An exposed β-strand beside a helix poses two chemical problems at once: the strand's backbone needs hydrogen-bond partners, while the neighbouring hydrophobic side chains need cover that also accommodates the polar residues among them. Such is the site on UPF0735 ACT domain-containing protein Helmi_18680 from Heliobacterium modesticaldum, approached here by a 92-residue minibinder. All structures and changes in binding come from computation, with nothing measured in the lab.

Target sequence: MNDGGKRFYLVDGDILPEAILKTALVNEMLAKGEVTKVSEAVEKVGLSRSAYYKYKDGVLPFREPGRSNIVSVSLLLEHHPGILSRVLNTVAAMEGNILTINQSVPEKGLAPVAFVLDRSRMSVDLPRLLAELRQLTGVRSAQLVGSEEE

Starting binder: GKTLAELYKEAAKKAIEKKDLTEEEKEFLKAAIESAPLENADPDEAVNVFIDSDGNIEIYGGTIDLGGEAVYMLEFFIDEDGEARANVVKLR

Predicted complex (target, then binder):
Amino acid sequence: MNDGGKRFYLVDGDILPEAILKTALVNEMLAKGEVTKVSEAVEKVGLSRSAYYKYKDGVLPFREPGRSNIVSVSLLLEHHPGILSRVLNTVAAMEGNILTINQSVPEKGLAPVAFVLDRSRMSVDLPRLLAELRQLTGVRSAQLVGSEEE
Amino acid sequence: GKTLAELYKEAAKKAIEKKDLTEEEKEFLKAAIESAPLENADPDEAVNVFIDSDGNIEIYGGTIDLGGEAVYMLEFFIDEDGEARANVVKLR
Repeated sequence: MNDGGKRFYLVDGDILPEAILKTALVNEMLAKGEVTKVSEAVEKVGLSRSAYYKYKDGVLPFREPGRSNIVSVSLLLEHHPGILSRVLNTVAAMEGNILTINQSVPEKGLAPVAFVLDRSRMSVDLPRLLAELRQLTGVRSAQLVGSEEE
Repeated sequence: GKTLAELYKEAAKKAIEKKDLTEEEKEFLKAAIESAPLENADPDEAVNVFIDSDGNIEIYGGTIDLGGEAVYMLEFFIDEDGEARANVVKLR
């Protein structure tokens, strides 16, 4: 059981004591810069300073992998000039920000391509982007591989 | 005669001029492409050259991390009529 370190658990927020929820709120307000003083933050949520300092280091935000703005897209492209250019133009037109591109060696006239995409400023959602890519000539498949944590 | 690299650079300048870019971007890309290492280009394969606004130039072959505030790709190829061509993409 005990490894000598802190233990953290993932817990449904609906069952947490009010003081723990308010502590998470204060941590968020300070992190976002909505307030700069602990005294102001705890007053706003109705939490004592002593309770805040008791819990502040034990309450951390959870970030679900599927909600990351950084996603990976996998494509299978026909190996012809212009197809990759059209894919990249399409992503740029939708304001997707490509951070990394990988192209594998073509096999049987098909080249696997993967890119890491920052979707935070994208003008469309991911299903629409994938649908647009799948409609491009020479794109055999396009799929979301997974979401990456920040 | 002209080398393949020289033909690709000529095609790039024409494609850059036609692209909807500012005159500053056009002059930047034309200067940057002169330094692109195209001497070993294979006429049977498209060559992808990535250029960022910091002046970094990479020939695509595997994984490329795209830094800088603006990033461009030029795709070079020989078309069906045997002519050197270039496509210009602005990624950001």

Each variant is built on the reference, the best design so far, and compared with it.

## Met73Leu

Met73Leu sends predicted affinity down sharply. In the reference, Met73 on the binder's fourth strand rests against Ser85 and Leu88 of the target helix, whereas the variant cannot be placed reliably. Leucine is also hydrophobic, so methionine's reach and flexibility may be what matters.

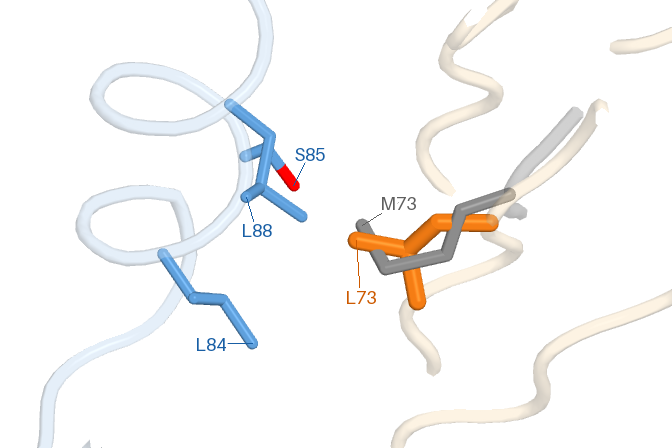
Met73Leu near target Leu84, Ser85 and Leu88, with the old side chain gray, the new one orange and target residues blue. Only one of the repeated predictions is pictured each time, with dashes for its possible hydrogen bonds; the text counts only contacts that most of the models share.

## Lys90Tyr + Leu91Phe

Lys90Tyr + Leu91Phe underperforms in silico. Lys90, on the binder's fifth strand, grazes target Asn89 and Ala92, while tyrosine finds no lasting partner. In the adjoining loop, Phe91 keeps leucine's contact with target Leu88, but the binder shifts and its Met73 loses that residue. The added bulk may fit poorly here.

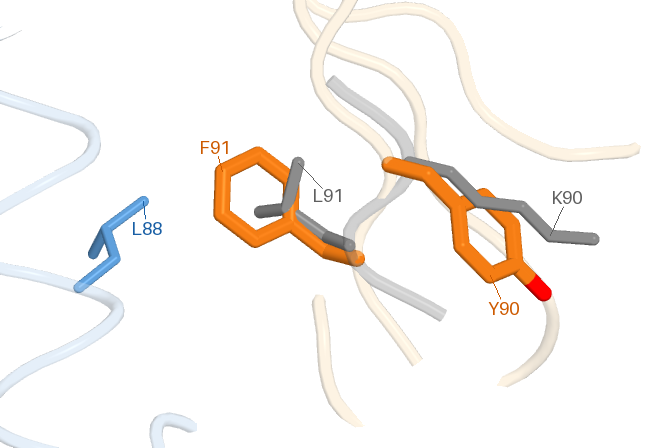
Lys90Tyr + Leu91Phe and target Leu88, with the old binder superposed on the new pose.

## Lys19Gln + Tyr60Thr + Ile64Thr

Together, Lys19Gln + Tyr60Thr + Ile64Thr are predicted to impair binding. Tyr60, on the binder's second strand, lies across target Ile101, Asn102 and Gln103, while threonine only hydrogen-bonds to Gln103. The pose moves, third-strand position 64 loses its backbone bond to target Ile101, and loop position 19 stops brushing target Asn89. Poorer strand pairing is one possible cause.

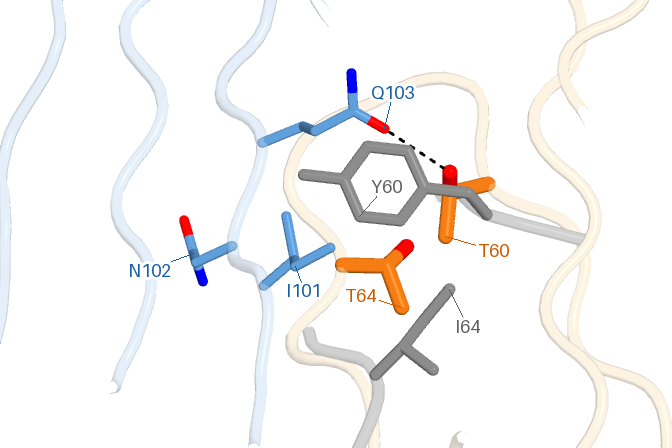
Tyr60Thr + Ile64Thr beside target Ile101, Asn102 and Gln103.

## Lys19Thr + Glu75Ser

Lys19Thr + Glu75Ser leaves predicted affinity about level and is not kept. Glu75, on the binder's fourth strand, touches target Pro81 and hydrogen-bonds to Ser85 and the Gly82 backbone. Serine only just reaches Ser85, and Thr19 has no stable partner. The binder resettles with its Ala46 on target Pro81 and its Thr63 on target Val105, perhaps compensating.

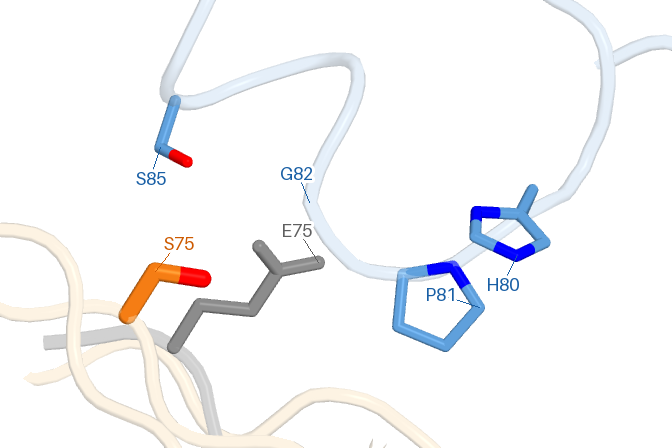
Glu75Ser with target His80, Pro81, Gly82 and Ser85.

## Asn48Leu + Val89His

The Asn48Leu + Val89His variant is expected to be a much weaker binder. In the reference, first-strand Asn48 skims target Leu84 and Gln103, and fifth-strand Val89 nestles against target Ser85, Leu88 and Asn89. A larger, more polar histidine may not fit there, but no dependable pose is available to show it.

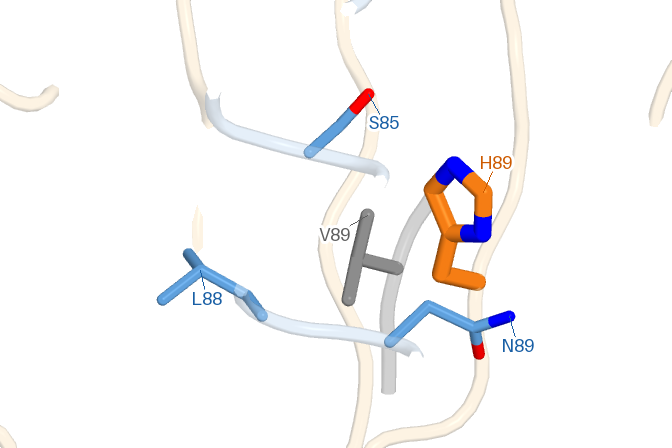
Val89His by target Ser85, Leu88 and Asn89.

## Glu75Asn + Val89Gln

With Glu75Asn + Val89Gln, predicted affinity falls steeply. Both original residues contact the target helix, and without them the binder's placement becomes uncertain. Position 75 has already tolerated serine, so suspicion rests on losing Val89, although neither replacement is tested alone.

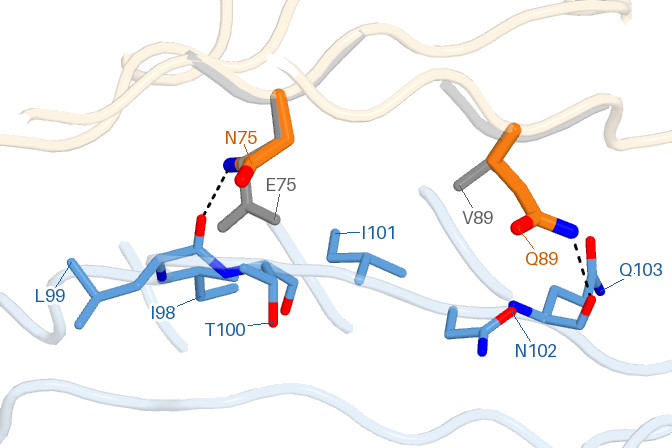
Glu75Asn + Val89Gln with target Ile98 through Gln103, the old binder overlaid on the new pose.

## Phe50Ile + Thr63Asn

Phe50Ile + Thr63Asn roughly ties in silico, so the start remains the reference. Binder position 50, on the first strand, loses its packing against target Ile101, and loop position 63 loses its hydrogen bond to target Asn102. New backbone bonds in a shifted pose, from binder Ile64 to target Gln103 and binder Leu66 to target Ile101, may offset this.

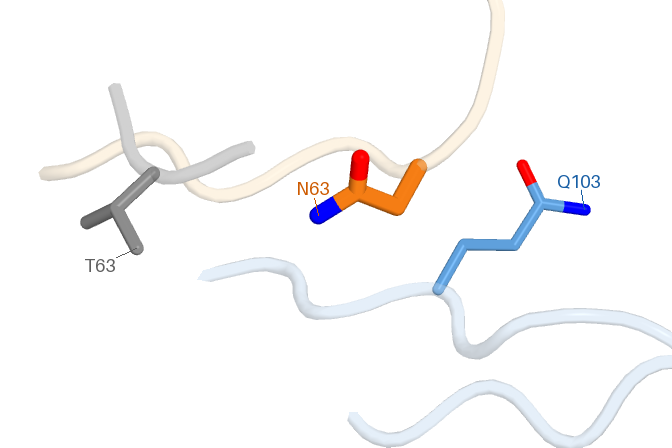
Thr63Asn near target Gln103, with the old binder superposed on the new pose.

## Tyr60Ser

Tyr60Ser is predicted to improve binding and enters the reference. The tyrosine's packing along target Ile101 to Gln103 and its bonds to that backbone give way to a serine hydrogen bond with Gln103. A smaller side chain might ease crowding in this pose, but the contacts alone do not explain the gain.

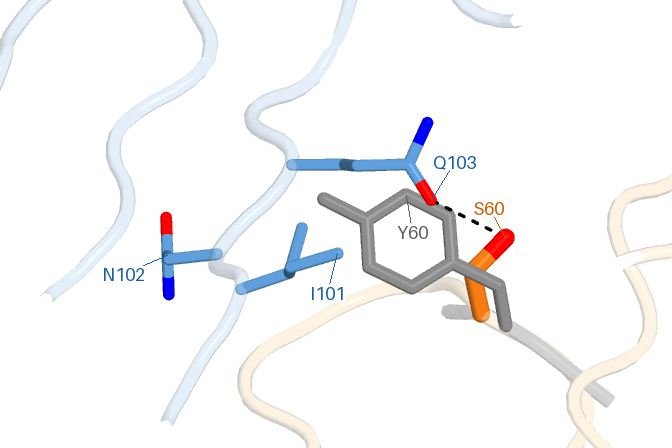
Tyr60Ser opposite target Ile101, Asn102 and Gln103.

## Lys19Ile + Thr63Trp + Ile64Trp

Lys19Ile + Thr63Trp + Ile64Trp underperforms by a wide margin in silico. Ile19 has no lasting contact, but Trp63 trades threonine's bond to target Asn102 for packing along Ser104 to Pro106, and Trp64 meets target Leu84 and Gln103. The displaced binder loses position 64's backbone bond and Phe50's packing, both with target Ile101, as well as the Ser60 hydrogen bond. The new packing apparently cannot repay these losses.

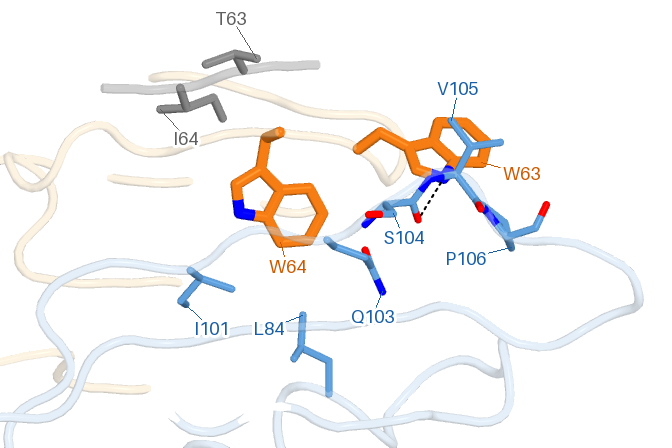
Thr63Trp + Ile64Trp among target Leu84, Ile101 and Gln103 through Pro106, the old binder overlaid on the new pose.

## Lys19Leu + Glu75His + Arg92His

Lys19Leu + Glu75His + Arg92His is predicted to impair binding severely. In the reference, terminal Arg92 hydrogen-bonds to target Asn97 and the Ile98 backbone, while Glu75 holds the start of the target helix. Altering both polar contacts may be too much, though the variant's pose is too uncertain to tell.

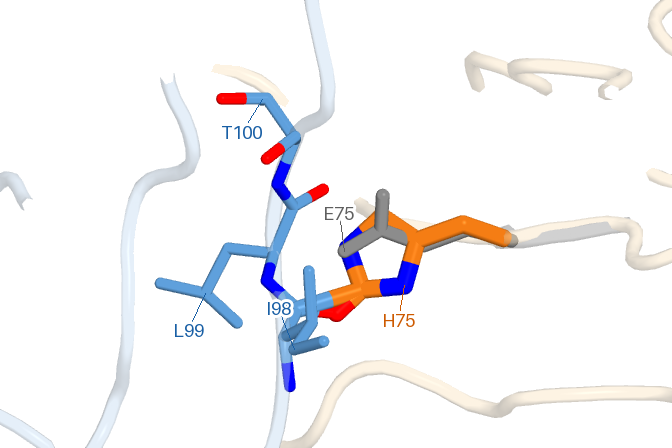
Glu75His with target Ile98, Leu99 and Thr100, the old binder superposed on the new pose.

## Asp65Ser + Leu66Tyr + Phe77Trp

With Asp65Ser + Leu66Tyr + Phe77Trp, predicted affinity rises, and all three carry forward. The binder's third strand slides along the target: position 65 hydrogen-bonds to Asn102 instead of Thr100, and position 66 pairs its backbone with Ile101 instead of Leu99, giving up leucine's packing. On the fourth strand, Trp77 covers target Gly82 as well as Pro81. Binder Lys19 gains a bond to target Asn89, while Ser60 loses its bond to target Gln103. The new alignment may help, but no single replacement can take credit.

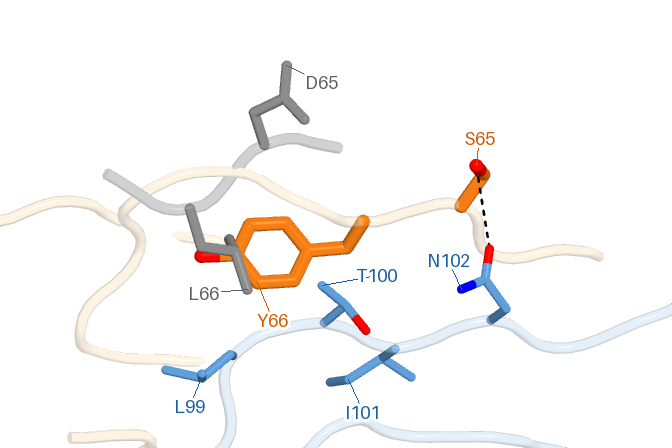
Asp65Ser + Leu66Tyr along target Leu99 through Asn102, the old binder overlaid on the new pose.

## Gly67Ser + Phe76Ile

Gly67Ser + Phe76Ile outperforms the reference in silico and succeeds it. In a binder loop, Gly67 hardly reaches target Leu99 and Thr100, whereas serine sits against Thr100. Fourth-strand position 76 has no persistent target contact before or after, so any contribution from it is probably indirect. Binder Met73 loses contact with target Ser85.

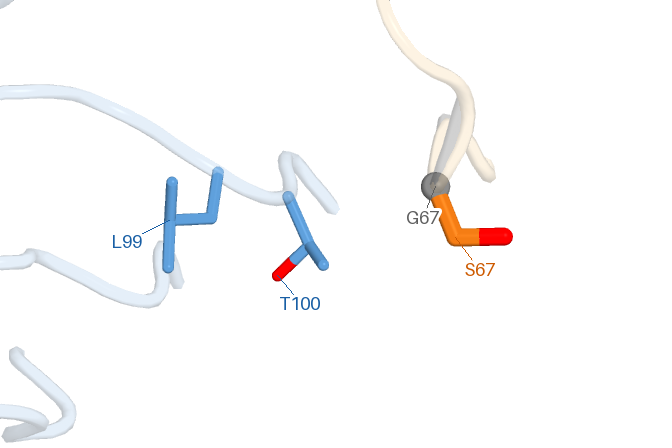
Gly67Ser next to target Leu99 and Thr100.

## Ser65Asp + Trp77Phe

Restoring two starting residues with Ser65Asp + Trp77Phe makes little predicted difference, and the reference stands. Aspartate lacks serine's hydrogen bond to target Asn102, while phenylalanine covers target Pro81 and Gly82 just as tryptophan does. This hints that Tyr66 matters most in the earlier trio.

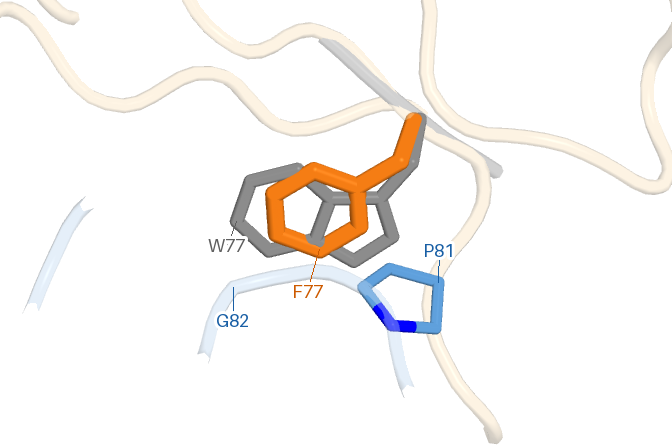
Trp77Phe at target Pro81 and Gly82.

## Asn48Tyr + Ser60Tyr

Asn48Tyr + Ser60Tyr is expected to give a slightly stronger binder and becomes the reference. Where Asn48 merely brushes target Leu84, tyrosine lies against it and hydrogen-bonds to target Gln103, plausibly suiting this mixed patch with its ring and hydroxyl. Neither serine nor tyrosine at binder position 60 holds a target contact now, which may explain why tyrosine's return is tolerated.

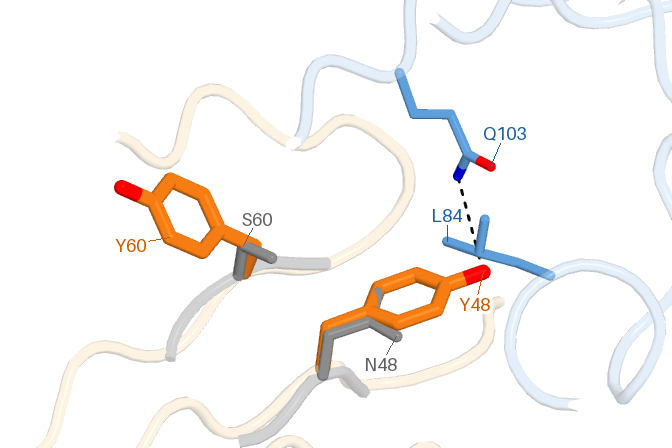
Asn48Tyr + Ser60Tyr with target Leu84 and Gln103.

## Ala46Val + Trp77Tyr

For Ala46Val + Trp77Tyr, predicted affinity falls. In a binder loop, Val46 makes fuller contact with target Pro81 than alanine does, while Tyr77 keeps Pro81 but loses Gly82. Binder Glu45 also loses its hydrogen bond to target His79. The pair may disturb the fit around this target loop.

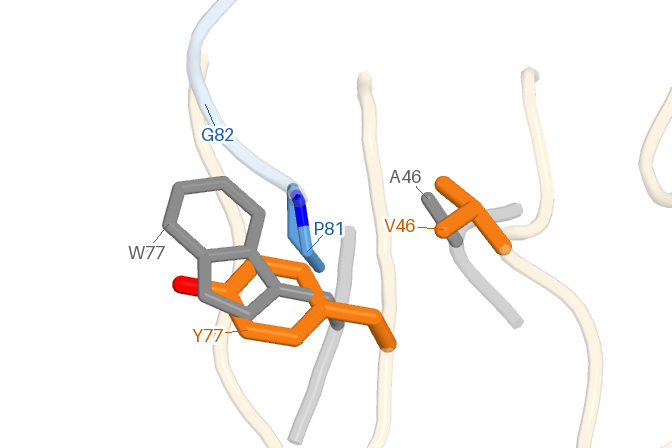
Ala46Val + Trp77Tyr around target Pro81 and Gly82.

## The best design and what the site favors

The best design carries Asn48Tyr + Asp65Ser + Leu66Tyr + Gly67Ser + Phe76Ile + Phe77Trp, with position 60 back at tyrosine. Its interface is modelled with confidence, and it far outperforms the start in silico.

Final binder: GKTLAELYKEAAKKAIEKKDLTEEEKEFLKAAIESAPLENADPDEAVYVFIDSDGNIEIYGGTISYSGEAVYMLEIWIDEDGEARANVVKLR

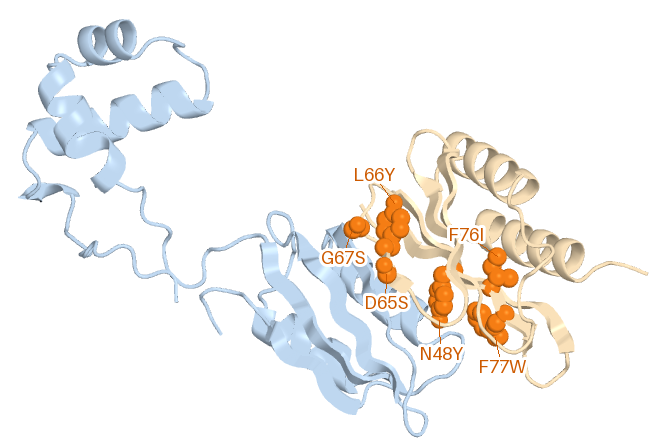
The final complex, with the target pale blue, the binder pale orange and side chains that differ from the start as orange spheres.

Along the target strand, the predictions favor backbone pairing: binder Ile64 with target Gln103, Tyr66 with Ile101, and Leu91 with Ile98. Against the target helix, they favor a flexible methionine at binder position 73 and probably a compact hydrophobic residue at 89. Tyrosine at 48 spans target Leu84 and Gln103, and either tryptophan or phenylalanine at 77 covers target Pro81 and Gly82. Binder Lys19, Glu45, Glu75 and Arg92 add hydrogen bonds, though not all appear essential.

The predictions argue most directly against leucine at binder position 73. From combined replacements, they also disfavor larger polar residues at 89, paired tryptophans at 63 and 64, aromatics at 90 and 91, and Val46 with Tyr77. Added bulk appears useful only where it preserves the strand pairing and the fit against the helix.